# Side-chain preferences at an antibody interface with ribosomal protein bL17

The surface covered by the antibody Fv studied here lay on large ribosomal subunit protein bL17 of Ureaplasma parvum serovar 3, and took in a group of strands, neighbouring helices and the loops between them.

Target sequence: MSYINKPGKTRAWRKMVSRQQVSDVISHGSIVTTKTKAKESQRHVDHLITLAKKNTLASRRAAAAILLGTNQHSADDLLRKLFNELGPKYANRAGGYTRVIKLGNRPGDNTEEAVLQLV

Starting Fv: VH: QVQLVQSGAEVKKPGASVKVSCKGSGYKFKHYFIHWVRQAPGQRLEWIGEILGKGRYEKYNQKFKGRVTLTVDISASTAYMELSSLRSEDTAVYYCARPHYGRAFGIWGQGTLVTVSS VL: DVVMTQSPLSLPVTPGEPASISCRSSQSLVDSYGNSNLNWYLQKPGQSPQLLIYGVSVRASGVPDRFSGSGSGTDFTLKISRVEAEDVGVYYCMQDTFDPPTFGQGTKVEIK

Predicted starting complex, target first:
């Protein structure tokens, strides 16, 4: 029998980790993570900013379903930051709200790391 | 409160090296870049380079290639800029800065005057 | 390197009146997304620079709304709708589209 993983937990856990990374970028503006996670999170952060630019009731509900609390901000605080600060900040920007900066492989395990940051 | 605090003024002779420190507080140091910018007396600001607070990524203005080294001490939340083979035209105030977004420098250190004279 | 040219280099102003500072780049600052990456800083006497405007027109936190930025491509303008005594200092534009990022020579604003 072994340590067999918990299928529902594994998928749900990865979703929560992804939501946490996206929330950390909104909250802090910059994170260091694996290159794969940075690229995945980049799409979600860009989506959140697109929602903030639309600034409709539907877009606020959609963003609220993604955001989690961070060390510095509650989920509600992040929603307010997203719509009241970042949406206006990027109102005249035609895409490219984030960038991924490659850091190369970390010592020990060859995992490629990257910085994901708001521009 | 996000702050960058730099080391004190230095006086050096031509050919020497100088190492300026920049201690960050009030944020997750390893997740942000520290940029270095200098300003000679009466002159425009000049970008020197950037380093990630976690290390492992540096970029330099080619003007300073081979003379500048950027390092970090993550445990001390401190970035360092070392400039070697100093010349009198390196006399300037050296700033560290952290961006808010992209390379929009929202947080600046207080500056470190480096004077190079014979 | 991209050359940033400011005008005027010296701008004496009367409090309560508008001021305008021009910044021109030696090549277009439009990136692959169509954005111009131009920032403005104010360096008050004896102080470090402080960010006023980024992304051409976005005011940094705490910056009064009398400051506004505009422009695209190679031509950019910072406007102060009504100058106050605390606005004295040297204003710099900075391009962030190309490496290295480069600054203009500065515009000294002072009360006449």

All structures and effects on binding reported here came from computational prediction, not from experiment. Each candidate was compared with the parent, meaning the best design up to that point. Antibody residues are marked HC (heavy chain) or LC (light chain), and unmarked residues belong to the target. Numbering is sequential along each chain and follows no antibody scheme.

## CDR-H2, CDR-L1 and their neighbouring loops

The first candidate, HC Arg56Asp, was predicted to leave binding about the same. In CDR-H2, the arginine had formed a salt bridge with target Glu113, hydrogen-bonded to the backbone of Gly104 and Asn105, and rested against Arg106 and Pro107. Aspartate gave these up and brought a like charge near Glu113. The CDR-H1 contacts also shifted, but did not clearly explain this tolerance. The parent was retained.

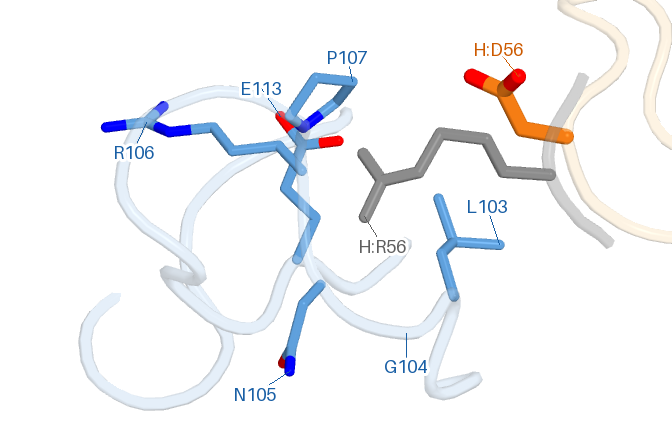
HC Arg56Asp, with the old side chain in gray, the new one in orange, and target residues Leu103 to Pro107 and Glu113 in blue. Dashes in these pictures mark polar contacts in a single prediction; some don't hold up in repeat predictions, and the text doesn't count them.

LC Asn37Asp, in CDR-L1, made little difference to predicted binding and was not kept. A hydrogen bond to target Arg93 became a salt bridge. Since LC Asp31 already paired with that arginine, another carboxylate may have had little to add.

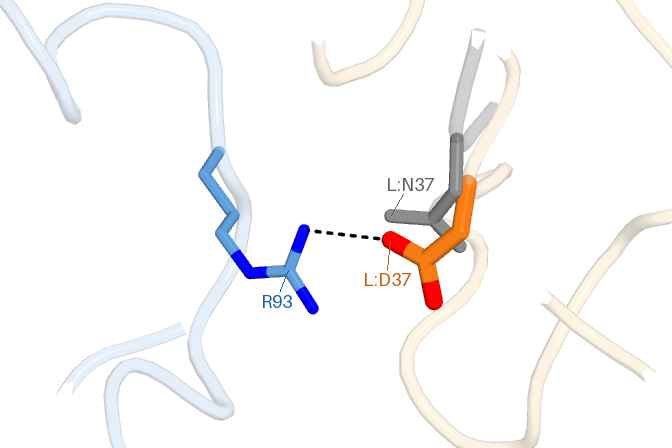
LC Asn37Asp beside target Arg93.

Combining HC Arg56Ser/Arg103Ala with LC Asn35Gln was predicted to diminish binding sharply. In the parent, HC Arg56 had paired with Glu113, HC Arg103 had lain near the similarly charged Arg99, and LC Asn35 had engaged the loop from Arg93 to Gly95. The candidate could not be placed reliably on the target, and the loss could not be assigned to any one edit.

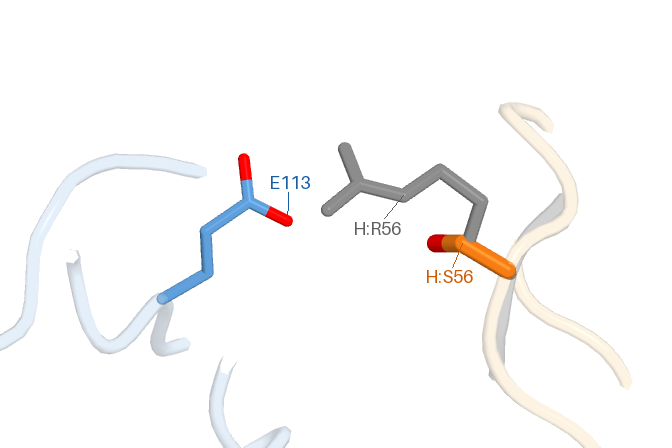
HC Arg56Ser and target Glu113, with the old binder superimposed on the new pose.

LC Asn37Gln was predicted to boost binding greatly, and this candidate became the parent. Longer by a methylene group, the amide hydrogen-bonded to Lys89 on a target helix instead of Arg93. In CDR-H3, HC His100 gained a hydrogen bond to Glu85 and HC Tyr101 to the Ile26 backbone, although some contacts of the other heavy-chain loops lapsed. The benefit may therefore have reflected better seating of both chains against the helices.

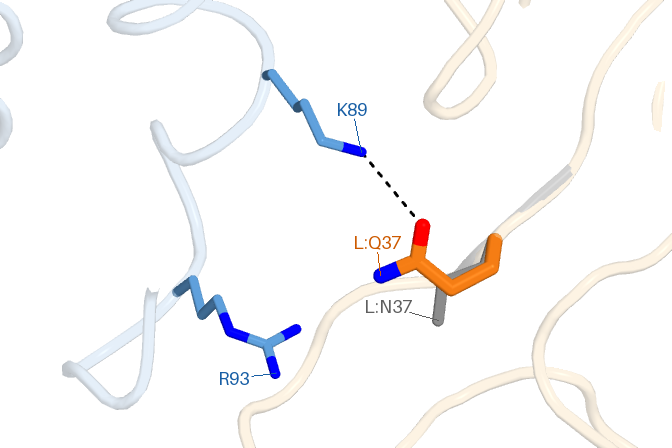
LC Asn37Gln with target Lys89 and Arg93, the old binder overlaid on the new pose.

HC Lys28Leu together with LC Asn35Gly/Gln37Asp gave a large predicted boost to binding, and all three edits were carried forward. LC Asp37 replaced the hydrogen bond to Lys89 with a salt bridge, and HC Tyr101 settled against Glu85. LC Gly35 surrendered hydrogen bonds to the target backbone and only grazed Asn92 and Arg93, while HC position 28 went from brushing Asn71 to having no stable partner. Glycine may have helped the aspartate pair with Lys89, as it had not done earlier, but the contributions were not separated.

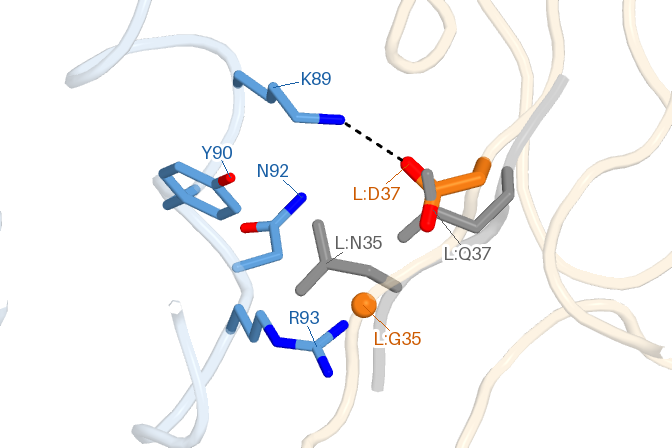
LC Asn35Gly/Gln37Asp with target Lys89, Tyr90, Asn92 and Arg93.

With HC Leu52Phe, predicted binding was essentially unchanged, and leucine stayed. Both side chains lay against Val32, Leu103 and Val115 on the target strands. This hydrophobic patch apparently accommodated the larger ring without rewarding it.

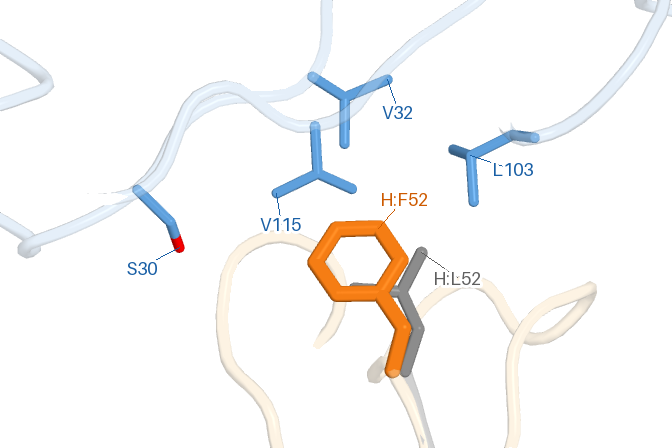
HC Leu52Phe among target Ser30, Val32, Leu103 and Val115.

## The helical face and the adjoining loop

HC Tyr101Ile, in CDR-H3, was predicted to diminish binding. Tyrosine had hydrogen-bonded to the Ile26 backbone while fitting against Gly29, Glu85, Leu86 and Leu118. Isoleucine kept the leucine contacts and met Lys89, but lost the rest, suggesting that hydrophobicity alone could not replace the reach and hydroxyl of tyrosine.

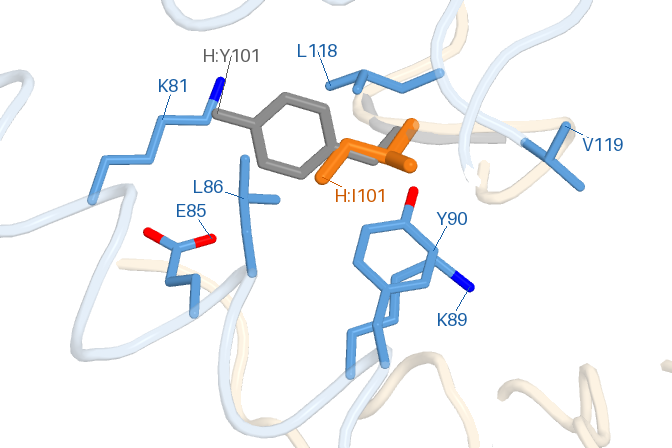
HC Tyr101Ile with target residues including Glu85, Leu86, Lys89 and Leu118.

LC Tyr33Asn had no appreciable effect on predicted binding and was not adopted. Asparagine lost the ring's packing against Gly95 and Gly96, but preserved the Arg93 contact and the main-chain hydrogen bond with Ala94. A new salt bridge between LC Asp37 and Arg93 may have compensated.

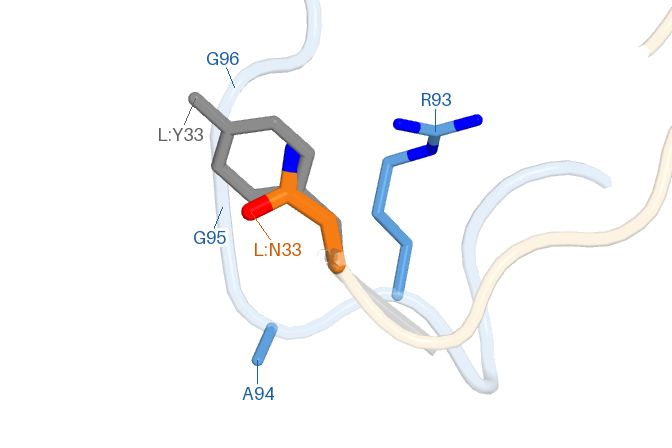
LC Tyr33Asn beside the target loop from Arg93 to Gly96.

For HC His100Asp, binding was predicted to diminish greatly. Histidine had hydrogen-bonded to Glu85, whereas aspartate only skimmed His28 and Gly29, and the bond from HC Tyr101 to Ile26 also disappeared. Repulsion between the new carboxylate and Glu85 was a plausible cause.

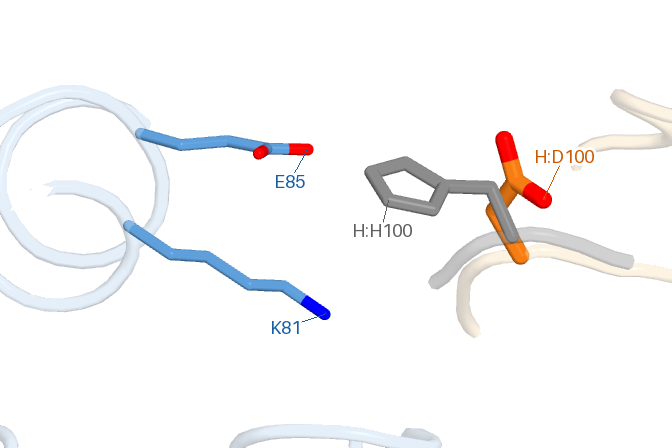
HC His100Asp with target Lys81 and Glu85.

The candidate bearing LC Tyr33Ser was predicted to have diminished binding. Like asparagine, serine held on to Arg93 and Ala94 and lost Gly95 and Gly96, and it even added a hydrogen bond to Arg93. The local contacts thus did not explain why it fared worse, although a hydrogen bond elsewhere, from HC Tyr32 to His28, was also lost here.

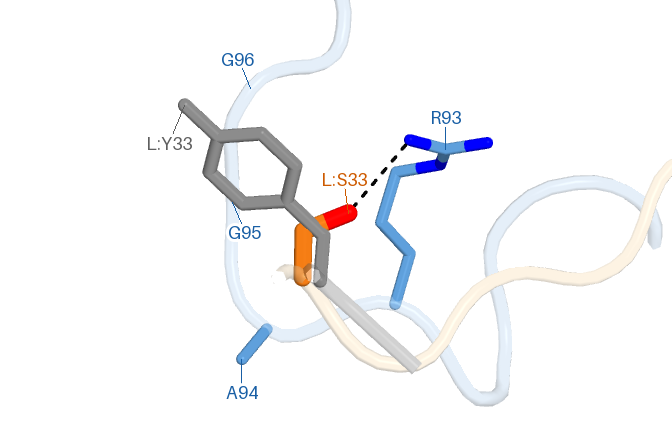
LC Tyr33Ser with target Arg93, Ala94, Gly95 and Gly96.

In CDR-L2, LC Val58Tyr was predicted to diminish binding severely. Valine had sat against Glu85, Pro88 and Lys89, and no dependable binding mode emerged with tyrosine. The ring may have been too bulky for a position so close to the helix.

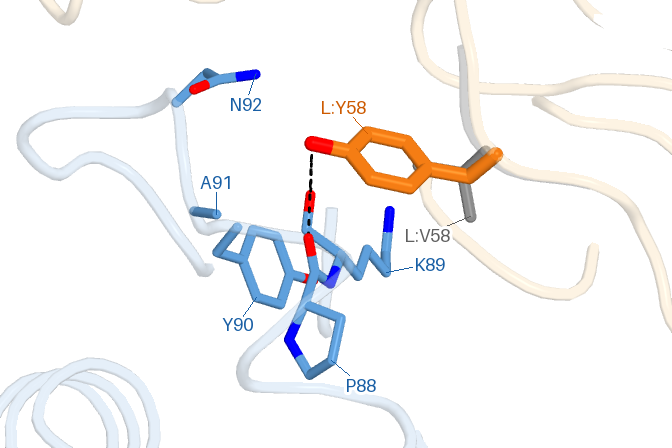
LC Val58Tyr and target Pro88 to Asn92, with the old binder laid over the new pose.

## The strand surface

HC Phe33Glu, in CDR-H1, greatly diminished predicted binding. Phenylalanine had covered target Ile101, while the position of the edited antibody was too uncertain for contacts to be read. Placing a charge against this nonpolar side chain would probably have sacrificed both packing and hydration.

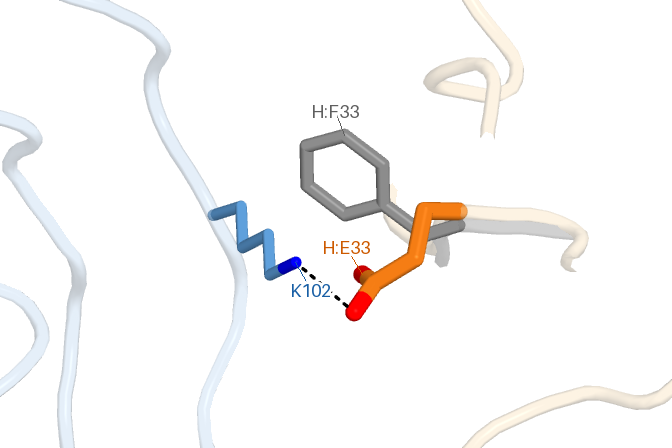
HC Phe33Glu and target Lys102, with the old binder superimposed on the new pose.

HC Lys54Tyr was predicted to boost binding slightly and entered the parent. Lysine had touched Val32 and formed a salt bridge with Glu113. Tyrosine retained Val32, hydrogen-bonded to Glu113 and lay against both Glu113 and Leu103, while HC Arg56 also gained packing with Leu103. Broader coverage of the strands seemingly just outweighed the lost charge pair.

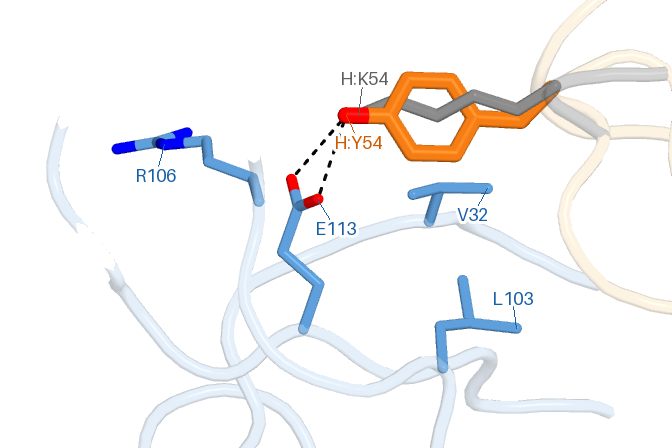
HC Lys54Tyr with target Val32, Leu103, Arg106 and Glu113.

## CDR-H3 and its flanking contacts

The triple edit HC Leu52Ile/His100Tyr/Tyr101Lys was predicted to diminish binding steeply. It altered the residue covering Val32, Leu103 and Val115 along with those bonded to Glu85 and Ile26, and yielded no trustworthy complex. Earlier candidates made the CDR-H3 edits plausible causes, though none of these substitutions was examined alone.

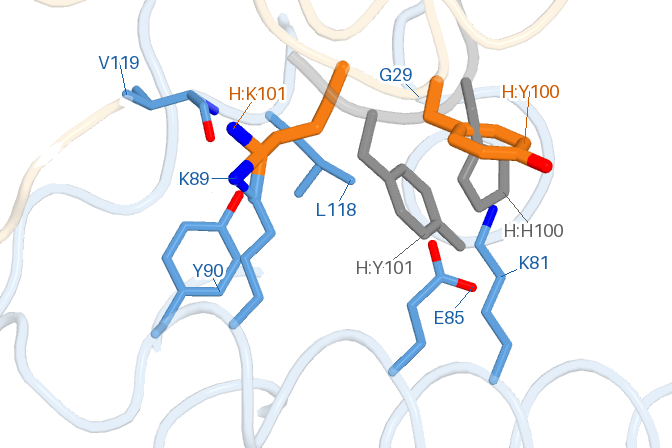
HC His100Tyr/Tyr101Lys with target residues including Gly29, Glu85, Lys89 and Leu118.

When HC Tyr101Phe accompanied LC Tyr33Asn/Val58Leu, predicted binding diminished greatly. Phenylalanine preserved the ring's packing but could not hydrogen-bond to Ile26. LC Leu58 kept Lys89 while losing Glu85 and Pro88, and LC Asn33 again left Gly95 and Gly96 uncovered. Because that asparagine had been tolerated in an earlier parent, the other two edits were the likelier causes, separately or together.

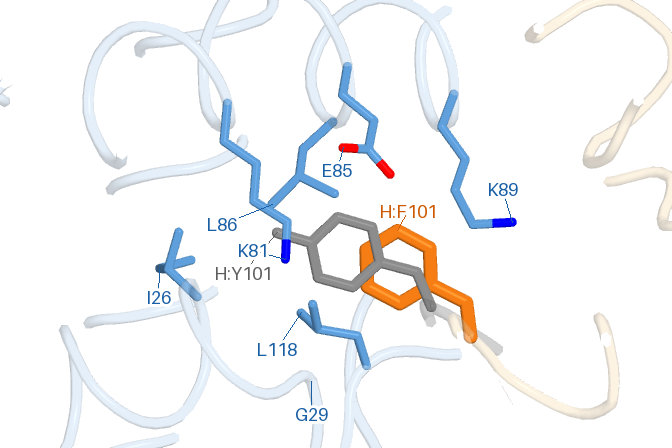
HC Tyr101Phe with target residues including Ile26, Gly29, Glu85, Leu86 and Leu118.

HC Leu52His/His100Gln/Gly106Ala was predicted to diminish binding. The more polar HC His52 kept only Val115 of the hydrophobic patch, and HC Gln100 bonded to the Ser27 backbone instead of Glu85. HC position 106 made no lasting target contact as either residue. HC Arg56 also lost hydrogen bonds to the Leu103 and Gly104 backbone, so the cost may have been spread over strands and helix.

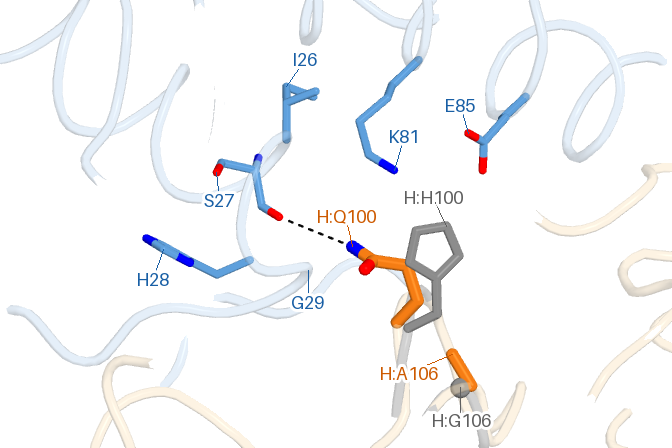
HC His100Gln/Gly106Ala with target Ile26 to Gly29, Lys81 and Glu85.

## The interface as a whole

The best design of the series was the candidate that introduced HC Lys54Tyr. It differed from the start by HC Lys28Leu/Lys54Tyr and LC Asn35Gly/Asn37Asp, had a confidently modelled interface, and was predicted to bind far better.

Its sequence was: VH: QVQLVQSGAEVKKPGASVKVSCKGSGYLFKHYFIHWVRQAPGQRLEWIGEILGYGRYEKYNQKFKGRVTLTVDISASTAYMELSSLRSEDTAVYYCARPHYGRAFGIWGQGTLVTVSS VL: DVVMTQSPLSLPVTPGEPASISCRSSQSLVDSYGGSDLNWYLQKPGQSPQLLIYGVSVRASGVPDRFSGSGSGTDFTLKISRVEAEDVGVYYCMQDTFDPPTFGQGTKVEIK

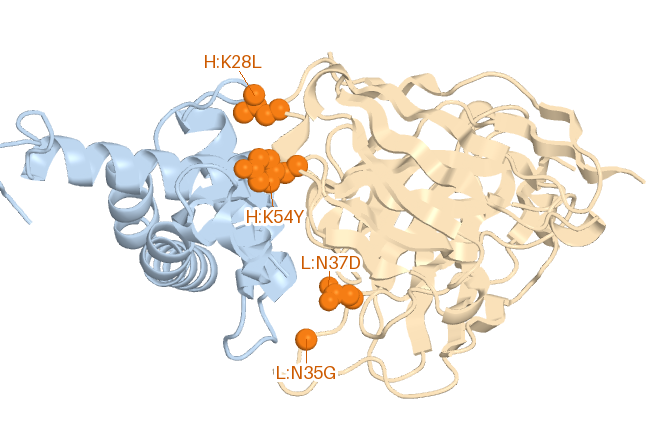
The whole final complex, with the target in pale blue, the binder in pale orange and the side chains that differ from the start as orange spheres.

Over the target strands, the predictions favored nonpolar cover: HC Phe33 on Ile101, and leucine or phenylalanine at HC position 52 on Val32, Leu103 and Val115. Tyrosine was slightly preferred to lysine at HC position 54, whereas HC Arg56 proved replaceable in the starting design despite its extensive contacts.

Along the helices, they favored HC His100 bonded to Glu85, HC Tyr101 combining ring packing with a hydrogen bond to the Ile26 backbone, and a compact valine at LC position 58. LC position 37 served best when it engaged Lys89, either as glutamine or as aspartate in the company of LC Gly35 and HC Leu28. Beside the Arg93 loop, LC position 33 accepted tyrosine or asparagine more readily than serine. The changes to avoid, according to the predictions, were acidic side chains at HC positions 33 and 100, a bulky ring at LC position 58, and loss of the tyrosine at HC position 101.